# Designing a nanobody against a Streptomyces helix-turn-helix regulator

The target is a helix-turn-helix transcriptional regulator from Streptomyces, or possibly one domain of it.

Target sequence: MSPSLLSQRDAAAVCGVSRSTIRRRRDAGRFPNAVQDGVLGWLIPEDDLRAAGLQLSRSAVPAGRIEAD

Starting nanobody: QVQLQESGGGLVQAGGSLRLSCAASGRTSSTFAYGWFRQAPGKEREFVAAIIVSYGSTYDADSVKGRFAISRDNAKNTVYLQMNSLKPEDTAVYYCAAADSPRIGGNSFGSGYWGQGTQVTVSS

Numbering runs sequentially along each chain, without an antibody scheme. The site includes the target's N-terminal stretch (M1 to S7), helix residues V14 and E46, and a loop (V35 to L40) followed by strand residue L43. Initially, the nanobody's CDR1 loop meets the N-terminus, CDR2 reaches the helices, and CDR3 lies along the target loop.

Every structure and outcome here is a computed view of the interface, not a laboratory measurement.

## Variant 1

Problem: Would T31→H, Y59→F and F109→I make the nanobody bind less well than the starting design?

Solution: Yes, weaker binding is predicted. Originally, binder T31 hydrogen-bonds to target S2, binder Y59 to the target's L40 backbone, and binder F109 rests against target V39 and L40. Phenylalanine lacks tyrosine's hydroxyl, which could cost a bond, but the variant cannot be placed reliably and any of the replacements may be responsible.

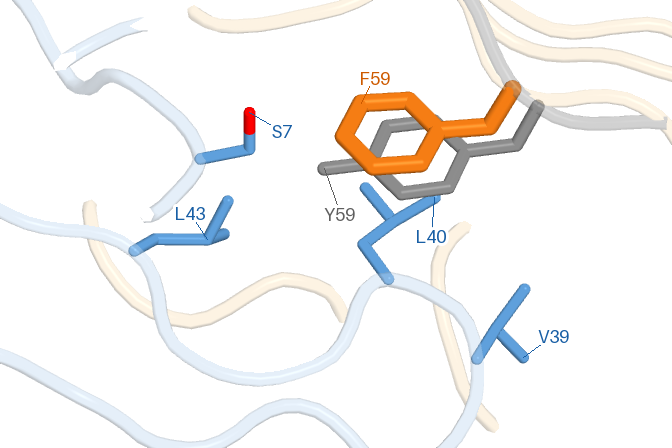
Y59→F with target S7, V39, L40 and L43, showing the old side chain in gray, the new in orange and target residues in blue. Dashes in these pictures mark polar contacts in a single prediction; the text counts only contacts that most of the models share.

## Variant 2

Problem: True or false: I52→Y and S57→Y, both in CDR2, would boost affinity.

Solution: False; predicted affinity falls. Binder I52 grazes target L5, L40 and L43, while binder S57 hydrogen-bonds to target S7. Two bulky rings may crowd this surface, though no dependable pose emerges to confirm it.

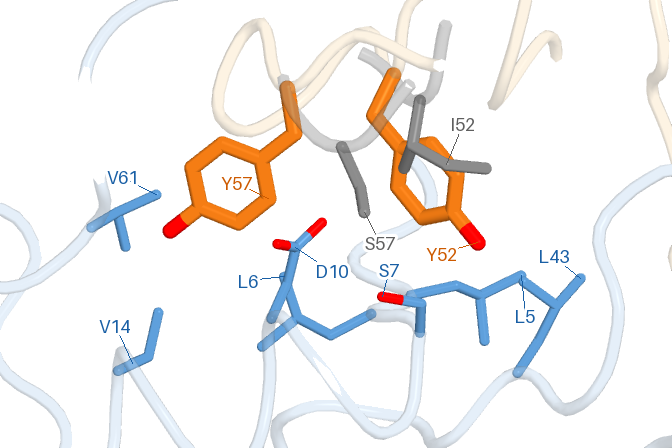
I52→Y and S57→Y with target L5, S7, D10 and L43.

## Variant 3

Problem: Should we expect Y59→R to improve binding?

Solution: Yes, an improvement is predicted. At this CDR2 position, arginine keeps tyrosine's packing against target L40 and its hydrogen bond to that residue's backbone, and adds a bond to the backbone of target V39. Its long side chain, tipped with hydrogen-bond donors, plausibly suits the loop's carbonyls. Y59→R is carried forward.

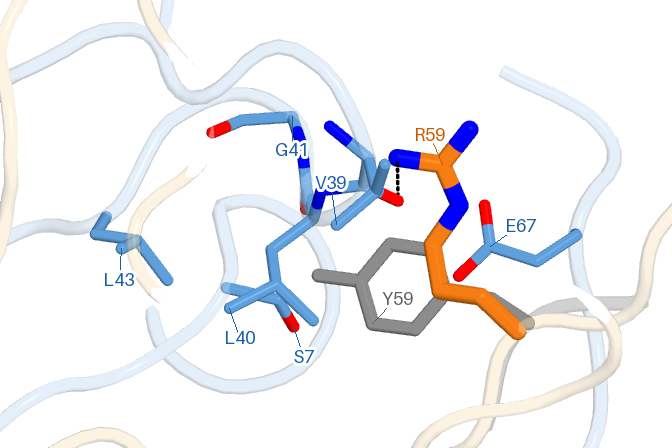
Y59→R with target V39, L40 and G41.

## Variant 4

Problem: Is it correct that Y55→H, S57→R and S108→A outperform the best design so far?

Solution: Incorrect; modelled binding is far weaker, with no trustworthy pose. Binder Y55 lies against target L6, D10, V14 and R58 and hydrogen-bonds to target E46. Binder S57 and S108 bond to target D10 and D37, respectively. Histidine has less reach, arginine needs more room and alanine lacks a hydroxyl, so each could contribute.

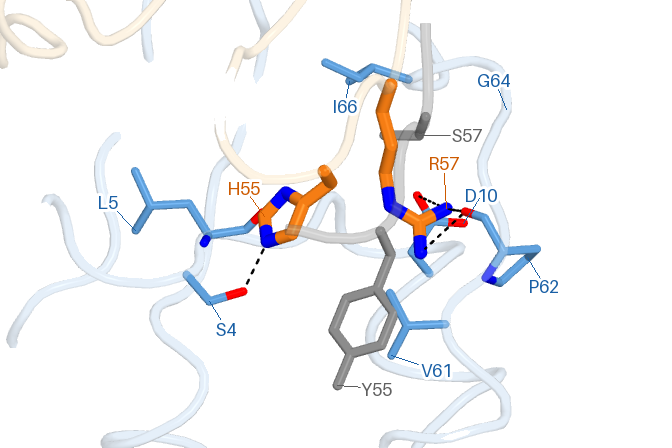
Y55→H and S57→R with target D10, V61, G64 and I66.

## Variant 5

Problem: Would S30→Q, Y55→D and R103→M weaken binding?

Solution: Yes, a large loss is predicted, and the pose becomes uncertain. Binder S30 and R103 only skim the target, whereas Y55 is closely engaged. Aspartate removes that ring and could bring negative charge near target D10 and E46, a plausible cause that this variant does not isolate.

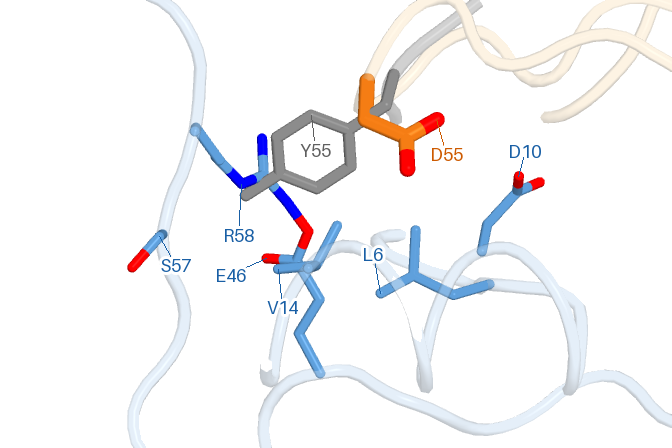
Y55→D with target L6, D10, V14 and E46.

## Variant 6

Problem: True or false: S54→Y with F109→D would raise affinity.

Solution: False; computed affinity drops sharply. Binder S54, in CDR2, hydrogen-bonds to the target's L5 backbone, and binder F109, in CDR3, covers target V39 and L40. Added bulk or added charge could disturb these contacts, but the new arrangement is unresolved.

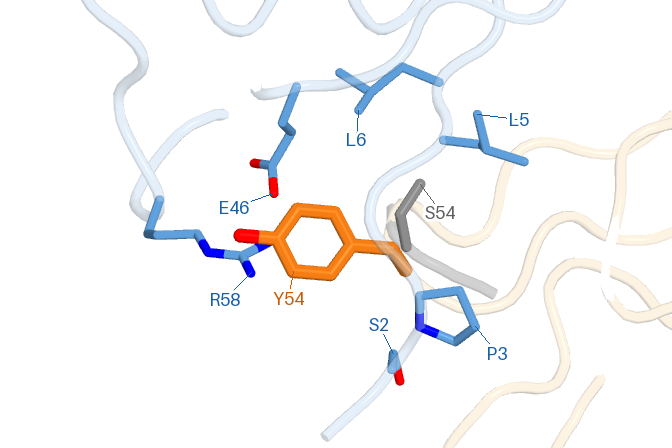
S54→Y, laid onto the earlier design's pose, with target L5, L6, E46 and R58.

## Variant 7

Problem: Should we expect F109→D alone to strengthen binding?

Solution: No, expect a steep decline, with no reliable placement. A short, charged aspartate is probably a poor substitute for a ring against the hydrophobic target residues V39 and L40. This replacement could suffice to explain variant 6, leaving the effect of S54→Y unknown.

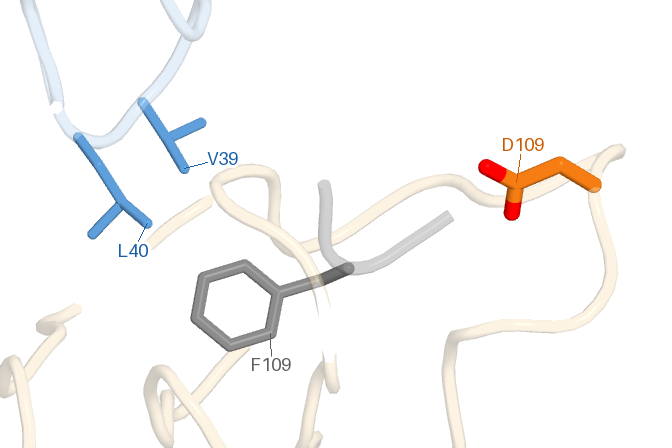
F109→D, laid onto the earlier design's pose, with target V39 and L40.

## Variant 8

Problem: Is it correct that F32→I, Y55→N and P102→E improve on the best design so far?

Solution: Incorrect; predicted binding is much poorer. Binder F32 nestles among target P3, L5, L40 and L43, and binder P102 meets target L5 and V35. Losing the rings at binder positions 32 and 55 while adding charge at 102 may erode hydrophobic packing, although the new contacts cannot be determined.

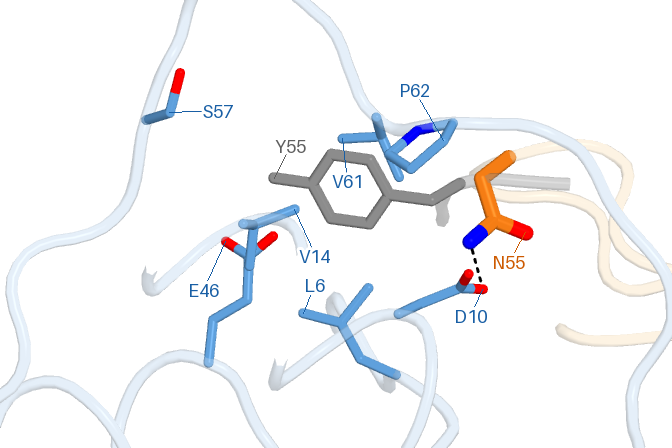
Y55→N with target L6, D10, V14 and E46.

## Variant 9

Problem: Would a variant with F32→Y and S111→W bind less well than the best design so far?

Solution: Yes, far less well in the prediction. Tyrosine adds a hydroxyl where binder F32 faces hydrophobic residues, and tryptophan greatly enlarges binder S111, a CDR3 residue with no stable target contact. Either may be hard to accommodate in this design; no credible pose shows which.

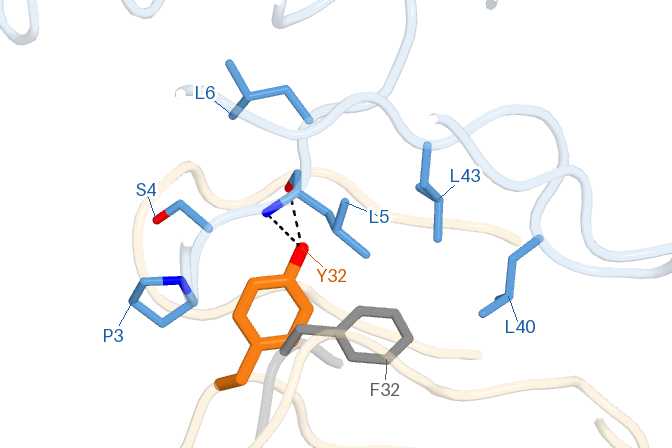
F32→Y with target P3, L5, L40 and L43.

## Variant 10

Problem: True or false: I52→L, S54→Y and Y55→M would increase affinity.

Solution: True, predicted affinity rises. Binder position 52 switches from target S7 to L40, L43 and I66. Binder Y54 gives up serine's bond to target L5 but takes over much of the old Y55's role, contacting target S4, L6 and R58 and hydrogen-bonding to E46. Binder M55 covers target D10, V14 and V61.

Nearby, binder S57 and T58 gain bonds to the target backbone at G64 and I66, while binder R59 stops packing against target L40. The benefit seems to come from a collective refitting of CDR2, and all three replacements are kept.

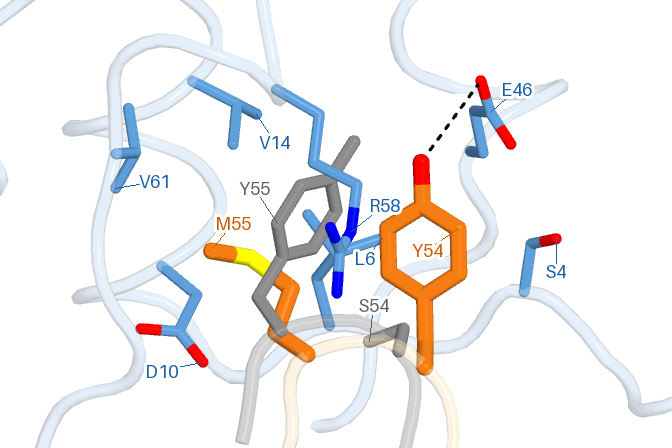
S54→Y and Y55→M with target L6, D10, V14, E46, R58 and V61.

## Variant 11

Problem: Should we expect a boost from V53→W and S111→W?

Solution: No, expect a large decline. Binder V53 sits against target S2, while binder S111 still has no steady partner. Two large rings may be too much to fit, but the modelled complex is too uncertain to tell.

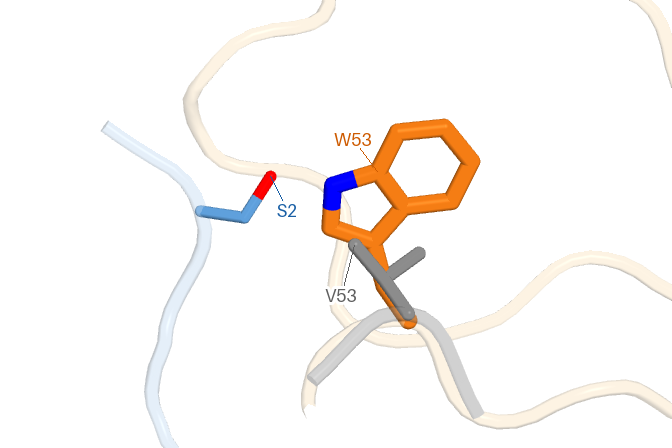
V53→W, laid onto the earlier design's pose, with target S2.

## Variant 12

Problem: Is it correct that F32→Y, V53→W and F109→D beat the best design so far?

Solution: Incorrect; the variant is predicted to underperform badly and has no settled pose. All three positions provide packing, including binder F109 against target L40. F109→D was damaging alone, making it a likely contributor without clearing the other two.

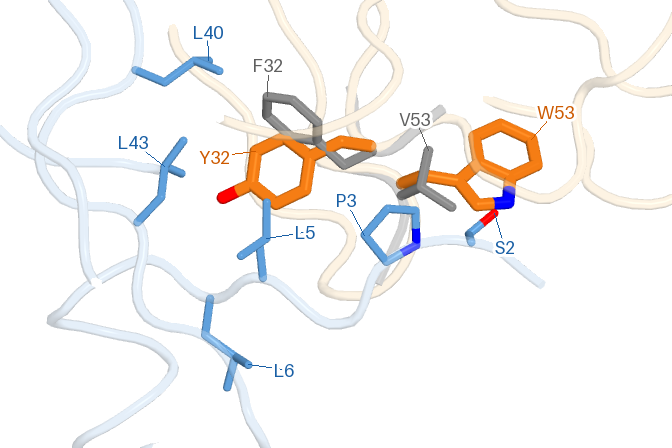
F32→Y and V53→W, laid onto the earlier design's pose, with target S2, P3, L5 and L43.

## Variant 13

Problem: Would S29→L and A33→F, both in CDR1, reduce binding?

Solution: Yes, computed binding falls greatly. Binder L29 still hydrogen-bonds to target S2, though no longer backbone to backbone. Binder F33 presses on target L40, which alanine only brushed, and binder F109 loses its contact there. The rings may compete, but with binder M55 and S57 also gaining packing, the contacts do not explain so large a drop.

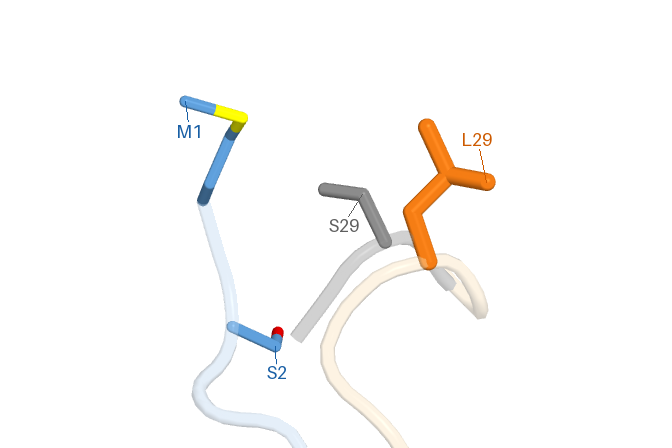
S29→L with target M1 and S2.

## Variant 14

Problem: True or false: F32→Y and S111→W, now made with L52, Y54 and M55 in the binder, would boost affinity.

Solution: True, modelled affinity goes up. The pose shifts: binder Y32 keeps target L5 and L43, leaves P3 and L40, and hydrogen-bonds to target D37. Binder W111 reaches the target where serine did not, also bonding to D37 and resting on V39. Binder F37 and A50 pick up target V39 and L40, respectively, while binder P102 and I104 lose their packing.

The same pair fared poorly in variant 9, so the revised CDR2 probably permits this arrangement. Both replacements are carried forward.

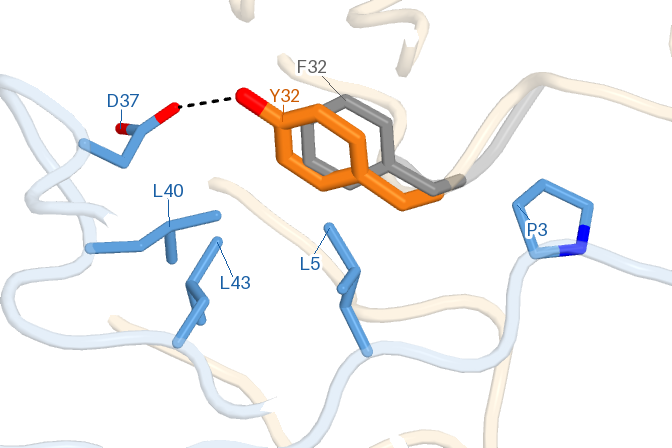
F32→Y with target P3, L5, D37, L40 and L43.

## Variant 15

Problem: Should we expect S29→M and F109→L to tighten binding?

Solution: No, a severe decline is predicted. Binder S29 now only grazes target S2 and P3, while binder F109 lies against target V35. Leucine is also hydrophobic, so the ring's shape may matter, but with two replacements and no clear pose this remains a guess.

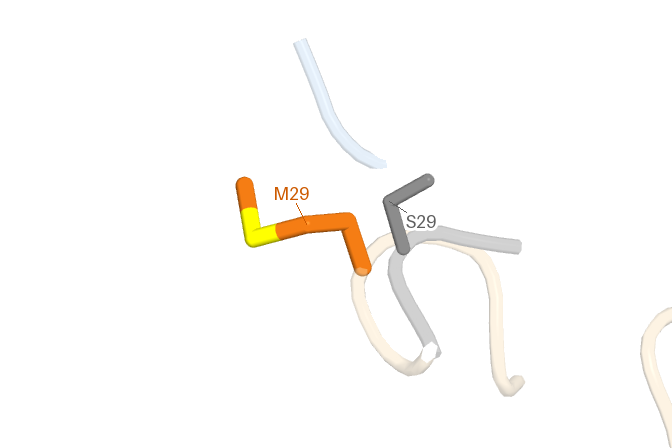
S29→M, laid onto the earlier design's pose, with no target residue close enough to draw.

## Variant 16

Problem: Is it correct that T31→I with P102→S outperforms the best design so far?

Solution: Correct; it is predicted to bind better. Binder I31, like the threonine before it, only skims the target's N-terminus, and binder position 102 has no stable contact before or after. Elsewhere, binder W111 gains packing against target D37, and binder R59 loses it against target A68. These small changes do not readily explain the gain. Both replacements are kept.

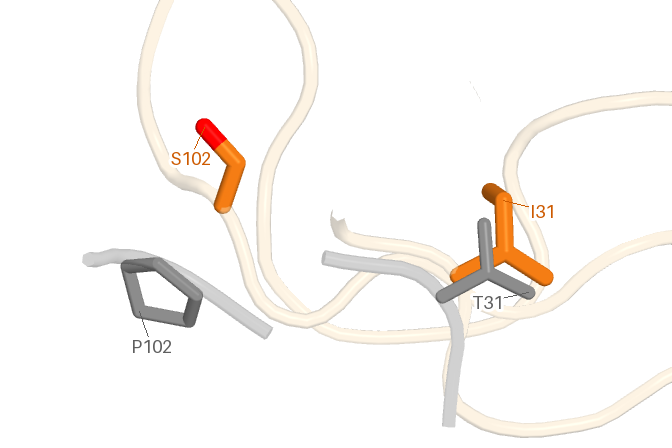
T31→I and P102→S, with no target residue near enough to show.

## Variant 17

Problem: Would A50→G and S57→N, both in CDR2, leave the nanobody binding less well?

Solution: Yes, much weaker binding is expected. Glycine loses alanine's contact with target L40, although binder W111 gains one there. Asparagine preserves serine's hydrogen bonds to target D10 and G64 and its packing against G64 and I66. Suspicion therefore falls on the missing methyl group or glycine's flexibility, though neither replacement is tested alone.

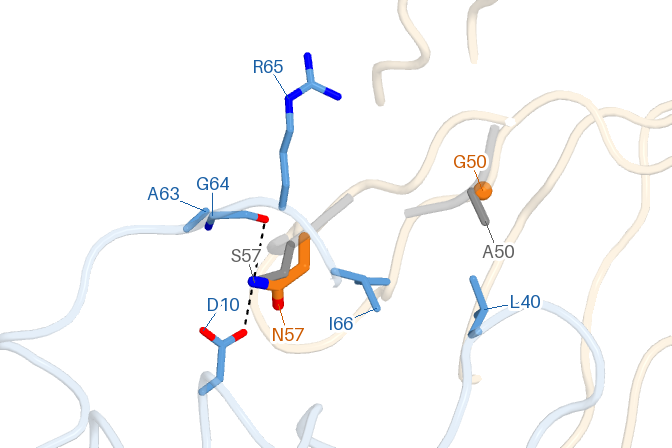
A50→G and S57→N with target D10, L40, G64 and I66.

## Variant 18

Problem: True or false: W111→I would improve affinity.

Solution: False; predicted affinity goes down. Isoleucine loses tryptophan's hydrogen bond to target D37 and its packing against D37 and V39. Binder Y32 and F37 also lose their hold on those residues, and renewed contacts from binder I104, G106 and S108 apparently do not compensate. Tryptophan's broad ring and NH donor seem to support this whole patch.

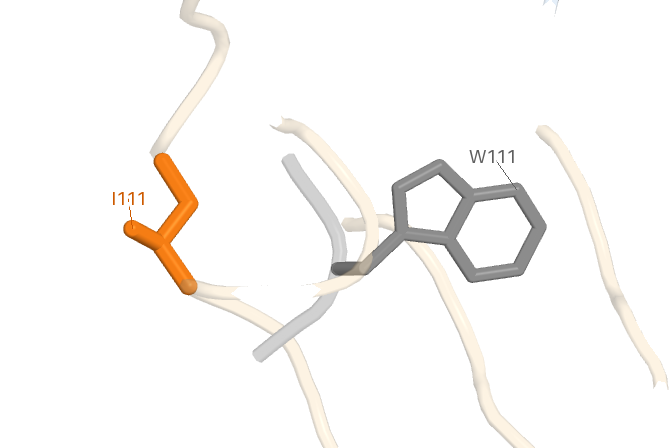
W111→I, with the old binder laid onto the new pose and no target residue close enough to draw.

## What the predictions favor

The best design overall is variant 16, with a confidently modelled interface and far better predicted binding than the start. It carries T31→I, F32→Y, I52→L, S54→Y, Y55→M, Y59→R, P102→S and S111→W.

Final nanobody: QVQLQESGGGLVQAGGSLRLSCAASGRTSSIYAYGWFRQAPGKEREFVAAILVYMGSTRDADSVKGRFAISRDNAKNTVYLQMNSLKPEDTAVYYCAAADSSRIGGNSFGWGYWGQGTQVTVSS

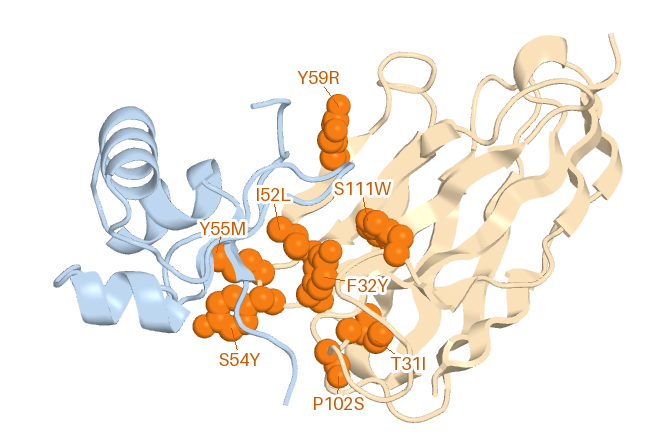
The final complex, with the target pale blue, the binder pale orange and side chains that differ from the start as orange spheres.

Around the target's V35 to L40 loop, the predictions favor hydrophobic cover combined with hydrogen-bond donors. Binder Y32 and W111 offer aromatic donors to target D37, a pairing that helps only after CDR2 is revised. Binder framework residues F37 and F47 cover target V39, whose backbone accepts a bond from binder R59. The binder's aliphatic A50 and L52 meet target L40, and its F109 meets target V35.

Toward the target's helices and C-terminal stretch, they favor a closely fitted CDR2: a tyrosine at 54 bonding to target E46, a flexible hydrophobic methionine at 55 against target L6, V14 and V61, and a small polar serine at 57 bonding to target D10 and G64. Binder T58 pairs with the target backbone, and binder D60 forms a salt bridge with target R65.

The clearest things to avoid in the binder are aspartate at 109 and isoleucine in place of W111. Glycine at 50, tryptophan at 53, phenylalanine at 33 and histidine, aspartate or asparagine at 55 are also disfavored, though only tested alongside other replacements.